The target is a DUF4352 domain-containing protein from Clostridium botulinum, and the sequence used here may be a single domain of it.

Target sequence: MTLNTPLLVETENGNYNLTIEGARATDNRNEFSEKEVKQVVFLDYTYENVSFDKDDLYIDEYAFQVLDDEGNVLDTYPVYDENRTPKDTPVGGKCKASGTFAVPTDSKNLNVTFVRGSQKVAKIIVPIN

The site is built mostly from loops. One runs from N30 to K35 and carries F32 and E34, another runs from T76 to Y80 with P78 in the middle, and a third contributes T85, P86 and D88. Y58 and D60 lead into a helical turn at E61 and Y62, and S98 and T100 lie on a strand. Overall, the surface mixes aromatic rings and prolines with a good deal of negative charge.

The binder is a nanobody of 121 residues, numbered straight along the chain rather than by an antibody convention.

Starting design: QVQLVESGGGSVQAGGSLRLSCAASGYLRDIFVMAWFRQAPGKGDERVAVIFIRFRQTNYADSVKGRFTISQDNAKNTVYLQMNSLKPEDTALYYCASSLRYASANNMDNWGQGTQVTVSS

This is the structural model for those sequences.
Amino acid sequence: MTLNTPLLVETENGNYNLTIEGARATDNRNEFSEKEVKQVVFLDYTYENVSFDKDDLYIDEYAFQVLDDEGNVLDTYPVYDENRTPKDTPVGGKCKASGTFAVPTDSKNLNVTFVRGSQKVAKIIVPIN
Amino acid sequence: QVQLVESGGGSVQAGGSLRLSCAASGYLRDIFVMAWFRQAPGKGDERVAVIFIRFRQTNYADSVKGRFTISQDNAKNTVYLQMNSLKPEDTALYYCASSLRYASANNMDNWGQGTQVTVSS
Repeated sequence: MTLNTPLLVETENGNYNLTIEGARATDNRNEFSEKEVKQVVFLDYTYENVSFDKDDLYIDEYAFQVLDDEGNVLDTYPVYDENRTPKDTPVGGKCKASGTFAVPTDSKNLNVTFVRGSQKVAKIIVPIN
Repeated sequence: QVQLVESGGGSVQAGGSLRLSCAASGYLRDIFVMAWFRQAPGKGDERVAVIFIRFRQTNYADSVKGRFTISQDNAKNTVYLQMNSLKPEDTALYYCASSLRYASANNMDNWGQGTQVTVSS
């Protein structure tokens, strides 16, 4: 998959598009997080429900397995962008969203795998800006 | 307005366990943070456990760390507090709170009425 290019995801319950748009570092921190971080990074994406009609479509951070440049598996970090909050999205709708990850290194990229259940659907390297 | 209803309080002997429930009137995924607080007789409020719902991350007061566990069940729109190895000093009114906003867990928008926990010697 390629940045800013919709990936068609075909499932037994219908289809949707996922677009990875980029990664942005933020200085926002949550005082209740005990994680040591060098960076907190938003992964920006958009999803569009084409014909997925089992339930409203909802894609959050847990659809992504993310590594830093050193291969560390990244945890989520409890900070969000109010303008990019994942939402239940009915057929014909679309949602701009971000996932938030704790990066313990000075990595320049996120290694992102989009996952459905146990299936690894697609991979992309996303520069951190 | 999110409404919160606690249940599961009661009386137990020291060393026992209880599980509290906090049922939300809306979807948990729309809630940024939920927390359990307690108020013992003659004492101020203490925040005992916090969960950041979408992030599934938790924080505990030192007084309960290792004994209490906060968890979520998104299908039932409910947050739980599993309390193990209970002590008489855990006796308190336990109540849950939530916030929909990016605000600190110390500034909650909605509060439950609470459920009493009593731990006898």

Every structure and every binding outcome here is computed, and none has been measured. Each round makes one or more swaps in the reference, meaning the best design so far, and compares the result with it. The starting design is the first reference.

We begin in CDR2 with F52->V, and predicted binding comes out far weaker than for the reference. The binder's F52 lies against target N30, F32 and P78, so a single ring bridges two target loops. With valine there, the model cannot place the binder with confidence. Valine is still hydrophobic, but it is short and branched, which suggests that the position needs the reach and flat face of the ring. We keep F52.

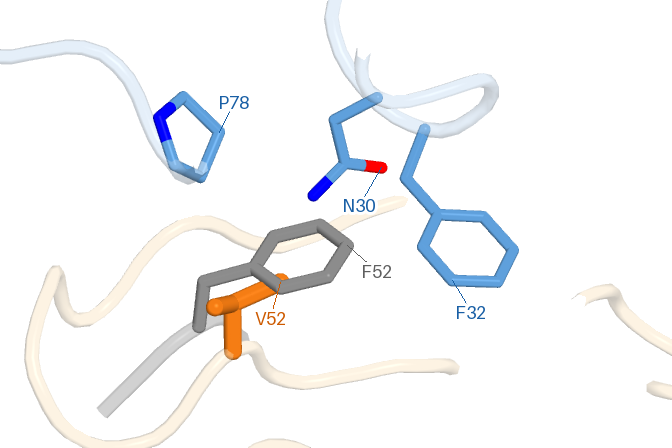
The F52->V swap beside target N30, F32 and P78, with the old side chain in gray, the new one in orange and target residues in blue. Each close-up shows one of several predicted models, with close polar atoms joined by dashes; the description keeps to bonds found in a majority of the models.

The next round tests F55->S, also in CDR2, and the variant is predicted to bind much less strongly. In the reference, F55 rests on target E61, Y77 and P78, while its backbone hydrogen bonds to target Y62. The serine variant has no reliable docking. Serine could in principle make the same backbone bond, so the likely loss is the ring's nonpolar packing, which may also hold that backbone in place. F55 stays.

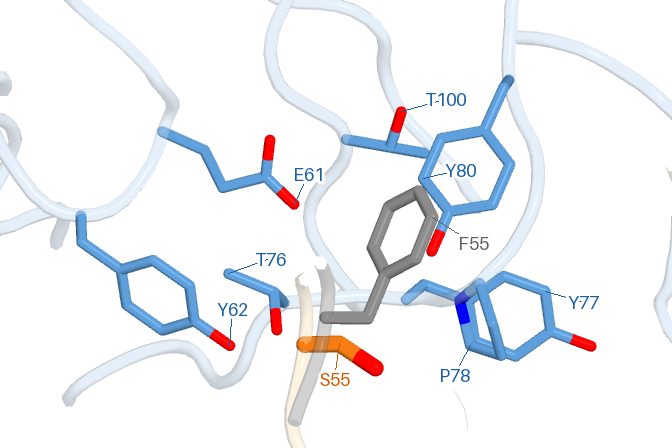
The F55->S swap among target E61, Y62, T76, Y77, P78, Y80 and T100.

If the binder takes S104->A in CDR3, it is expected to bind just about as strongly. S104 only grazes target E31, and the alanine makes no lasting contact. The hydroxyl seems to contribute little at this edge of the interface. A tie does not displace the reference, so the swap is not carried forward.

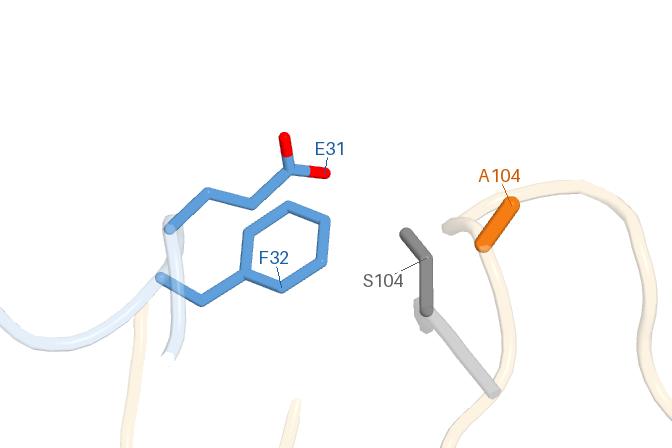
The S104->A swap near target E31 and F32.

Swap in F32->Y/R54->N and the design ends up a far weaker binder in the prediction. The binder's own F32, in CDR1, packs against target Y80. R54, in CDR2, lies along target D60 and P86 and forms a salt bridge with E61. The variant cannot be docked convincingly. Asparagine gives up both the charge and the length of arginine beside an acidic patch, while tyrosine adds a hydroxyl to a ring used for packing. Either could be costly, and this round cannot separate them. Both are discarded.

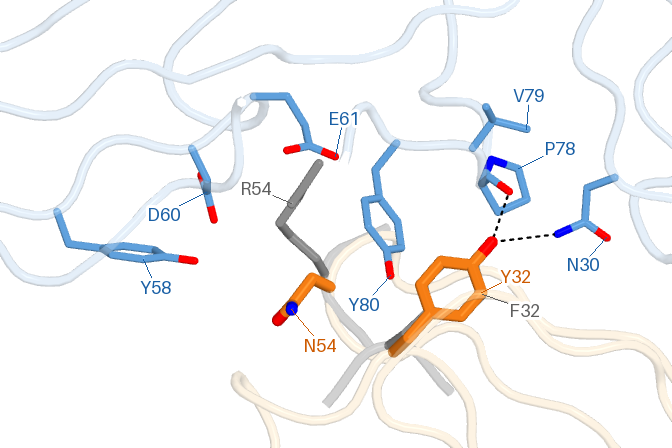
The R54->N and F32->Y swaps, with target N30, Y58, D60, E61, P78, V79 and Y80.

With R29->Y/F55->M, the predicted affinity falls sharply. R29, in CDR1, leans on target Y58 and pairs its charge with D88, and F55 is the ring on target E61, Y77 and P78. No dependable pose emerges for the variant. Tyrosine cannot replace the salt bridge, and methionine offers a flexible chain in place of a rigid ring. The result fits the earlier serine swap at 55, but it does not prove that methionine alone would fail. The reference stands.

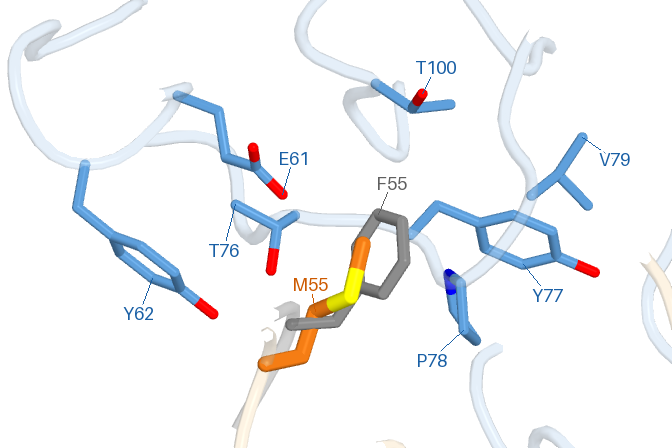
The F55->M swap, with target E61, Y62, T76, Y77, P78, V79 and T100.

The binder with N59->D, in CDR2, should bind less avidly than the reference, according to the model. N59 hydrogen bonds to the backbone of target F32. Aspartate has nearly the same shape, but it loses that bond and puts a negative charge close to target E34. Elsewhere, the binder's R54 trades its packing on target D60 for a backbone hydrogen bond to Y62. The lost amide and the repulsion from E34 are the natural explanation, and we keep N59.

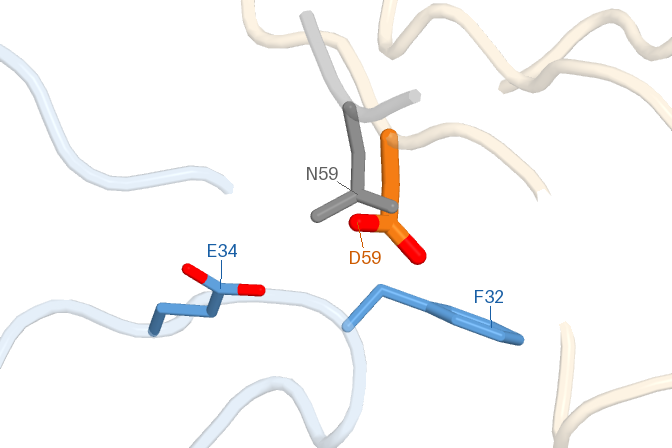
The N59->D swap beside target F32 and E34.

With R56->Y, again in CDR2, computed binding is about equal to the reference. The arginine packs against target Y62, whereas the tyrosine only brushes it. The binder's R54 again lets go of target D60 and gains the backbone bond to Y62, its F55 picks up target T76, and its Y102 loses a backbone hydrogen bond to target Y80. These small changes may simply cancel. Arginine is apparently not essential at 56, but nothing is gained, so it remains.

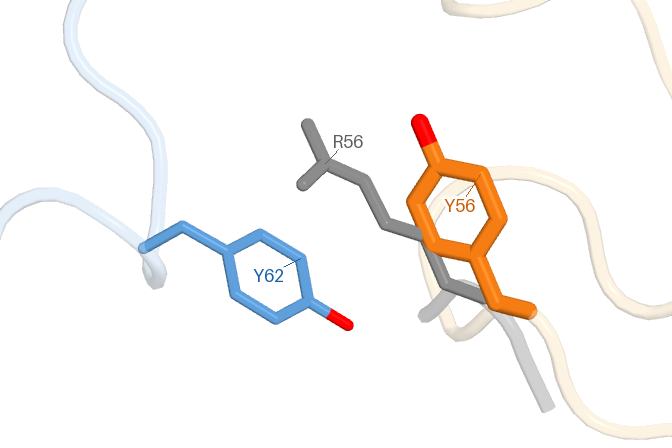
The R56->Y swap next to target Y62.

The R29->L/R56->E variant is predicted to bind far less strongly than the reference. It removes the R29 salt bridge to target D88 and replaces the arginine on target Y62 with an acid, and the model finds no trustworthy placement. Both swaps make the binder more negative against an already acidic surface. Since position 56 accepted a neutral tyrosine, I would suspect the loss of R29 or the new carboxylate, though neither is tested alone. Neither swap is kept.

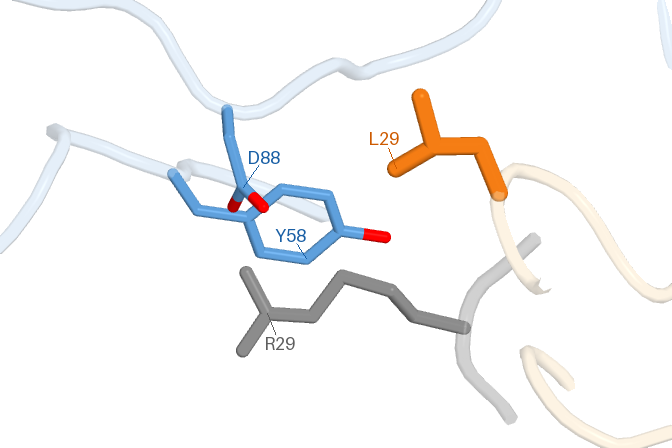
The R29->L swap near target Y58 and D88, with the variant laid onto the earlier design's pose.

Given Y27->F in CDR1, the binder is expected to hold the target about as well as before. Y27 makes only glancing contact with target D88, and phenylalanine makes none that persists. The tyrosine hydroxyl looks dispensable, and the reference is unchanged.

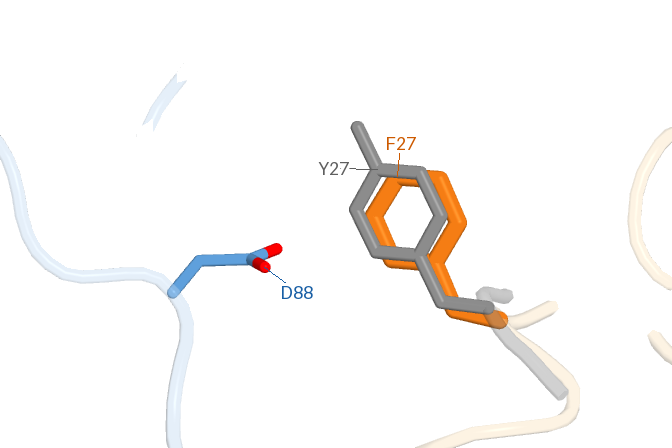
The Y27->F swap near target D88.

Put R101->N into CDR3 and the modelled binding ends up much like that of the reference. Both side chains just skim target Y80. This arginine has no salt bridge to the target, which may be why its charge can go at no evident cost. We stay with R101.

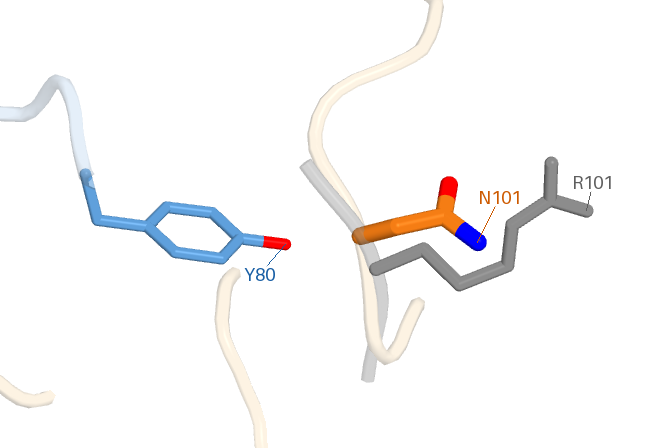
The R101->N swap near target Y80.

With R56->S/N106->R, the computed affinity falls. In CDR3, N106 is only in passing contact with target E31 and F32, while the new arginine packs against E31 and forms a salt bridge with it. Serine at 56, however, keeps only a light touch on target Y62. The binder's Q57 also loses a hydrogen bond to target T76, and its R54 again exchanges D60 packing for the backbone bond to Y62. Neither swap can be blamed alone, but a new salt bridge clearly does not guarantee a better prediction. The pair is dropped.

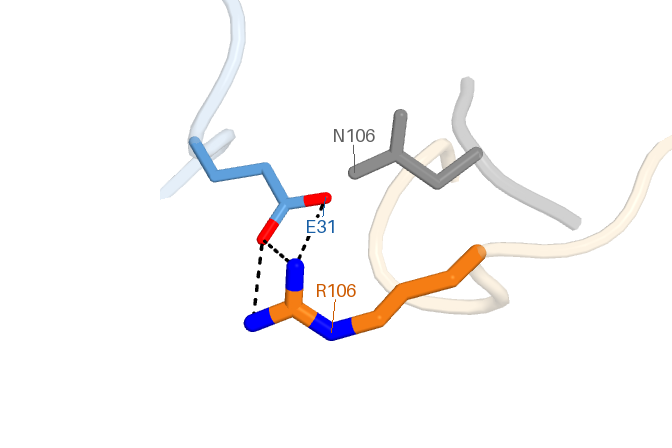
The N106->R swap beside target E31, with the old binder laid onto the new pose.

The binder with D30->N, in CDR1, is predicted to bind more avidly than the reference. Neither residue makes a steady contact with the target, so the contacts do not explain the gain. Removing a negative charge may ease the approach to an acidic surface, or it may settle the loop that carries the binder's R29 and F32, but both ideas are conjecture. This design becomes the reference.

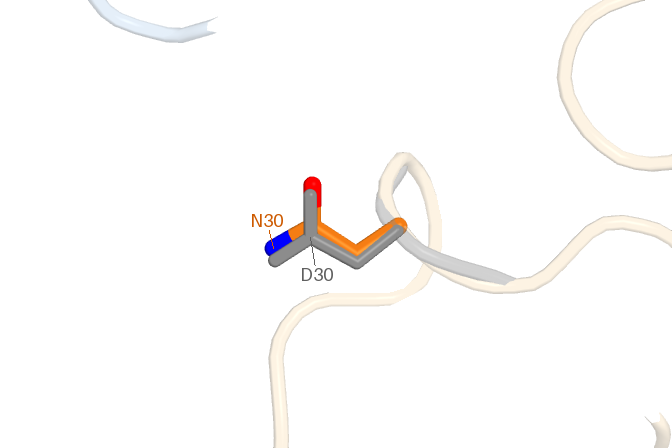
The D30->N swap, with no target residue close enough to be drawn.

With A105->P in CDR3, predicted binding comes out level with the new reference. Here the alanine only lightly touches target F32, and proline packs against it more fully. Proline often sits well on an aromatic face, but the closer fit brings no clear benefit, so we keep A105.

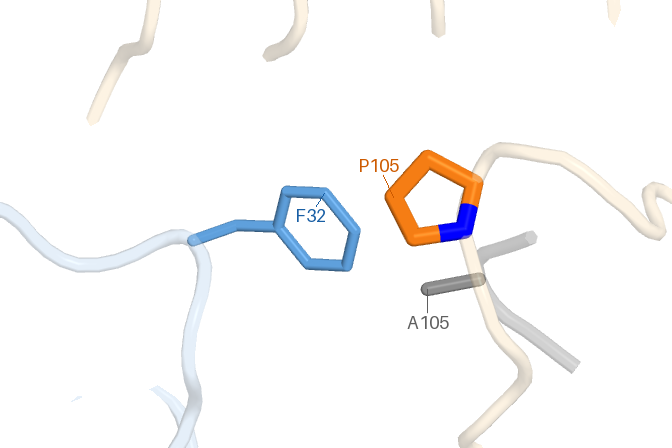
The A105->P swap against target F32.

The next variant, Q57->D/Y102->W, is predicted to bind more strongly than the reference. In CDR2, Q57 hydrogen bonds to the side chain and backbone of target T76 and packs on P78. The aspartate keeps P78 but leaves T76 for the neighbouring loop, where it packs against target S33, hydrogen bonds to it and forms a salt bridge with K35. In CDR3, Y102 packs on target N30 and Y80, and the tryptophan retains only the backbone hydrogen bond to Y80.

The contacts point toward D57, although no variant isolates it. The contrast with position 59 is instructive: an aspartate there meets a glutamate, while here it finds a lysine. Both swaps are carried into the new reference.

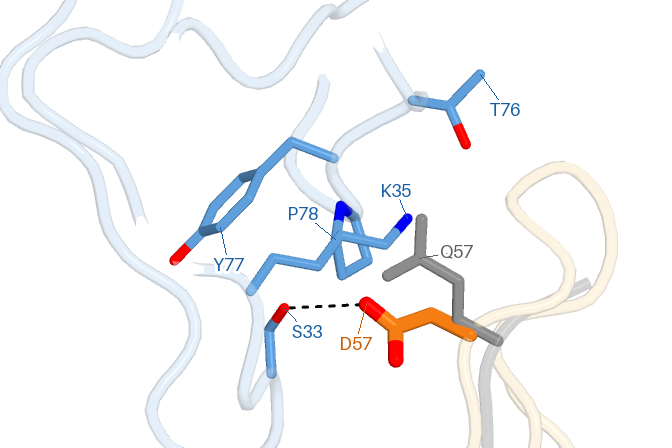
The Q57->D swap, with target S33, K35, T76, Y77 and P78.

If the binder is given R54->F/A105->K, it is expected to bind far less strongly. In the reference, R54 runs along target D60, E61 and P86 with its salt bridge to E61, and A105 sits against target F32. The variant has no convincing pose. Phenylalanine supplies bulk without a charge to answer the acids, and lysine brings a long charged chain to a small nonpolar contact. Either could be responsible, and both are set aside.

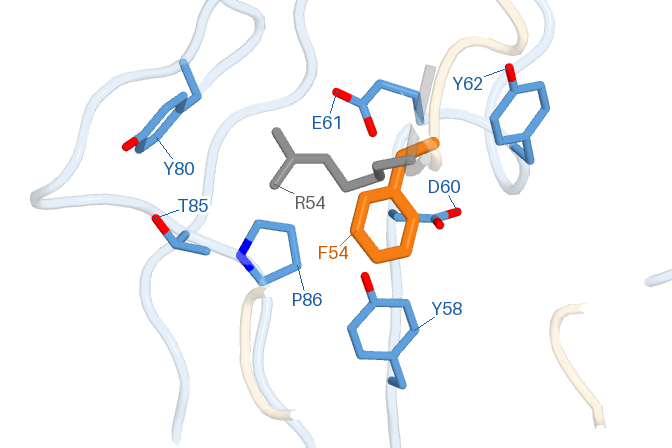
The R54->F swap laid onto the earlier design's pose, with target Y58, D60, E61, Y62, Y80, T85 and P86.

Swap in R54->H/F55->Y and the model gives a much weaker binder. R54 provides the salt bridge to target E61, while F55 now packs on target T76, Y77 and P78 and makes backbone hydrogen bonds to Y62 and T76. Again the binder cannot be placed with confidence. Histidine is shorter than arginine and mostly uncharged at neutral pH, and a tyrosine hydroxyl may not fit where F55 nestles. The two effects cannot be told apart, and the reference holds.

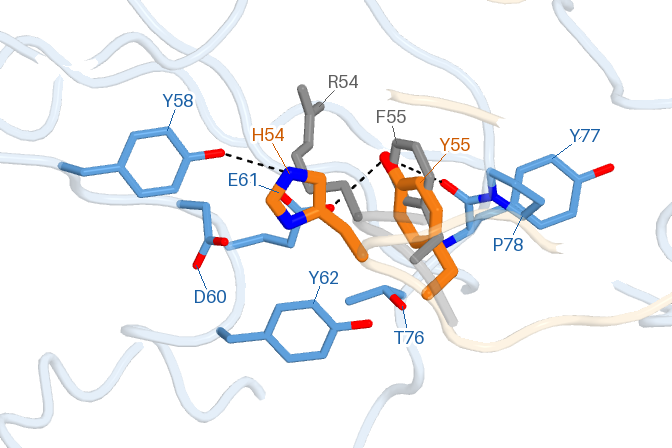
The F55->Y and R54->H swaps, with target Y58, D60, E61, Y62, T76, Y77 and P78.

The best design overall is therefore the start plus D30->N/Q57->D/Y102->W. It is predicted to bind far better than the starting design, although its modelled interface is only moderately confident.

Final design: QVQLVESGGGSVQAGGSLRLSCAASGYLRNIFVMAWFRQAPGKGDERVAVIFIRFRDTNYADSVKGRFTISQDNAKNTVYLQMNSLKPEDTALYYCASSLRWASANNMDNWGQGTQVTVSS

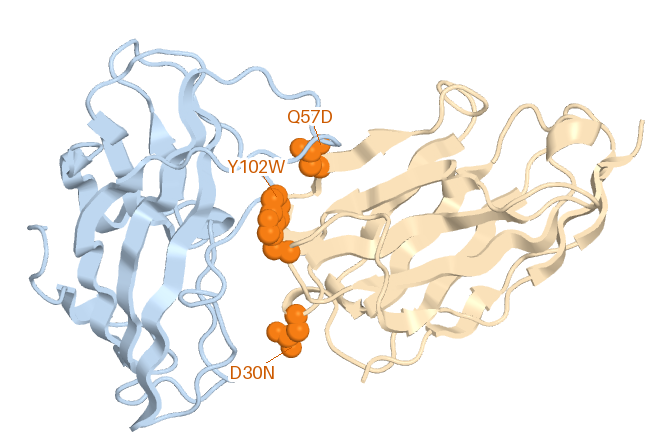
The whole final complex, with the target in pale blue, the binder in pale orange and the side chains that differ from the start as orange spheres.

What the predictions favor on this target is an aromatic core in CDR2, flanked by well-matched charges. The binder's F52 and F55 gather around target P78, and shrinking either alone is very costly. Binder R54 and R29 answer target E61 and D88. Every variant lacking one of them fares far worse, though always with a second swap present. Binder F32 covers target P78 and Y80, and position 102 holds Y80 through its backbone. In the framework, R47 packs on target F32 and K65 pairs with E34, but neither has been varied.

The predictions also prefer neutral amides at binder positions 30 and 59, and they favor D57, facing target S33 and K35, together with W102. Positions 27, 56, 101, 104 and 105 each tolerate the single swap tried there without gaining from it. Avoid trimming the central rings, giving up the salt-bridging arginines at 29 and 54, or placing an acid beside target E34.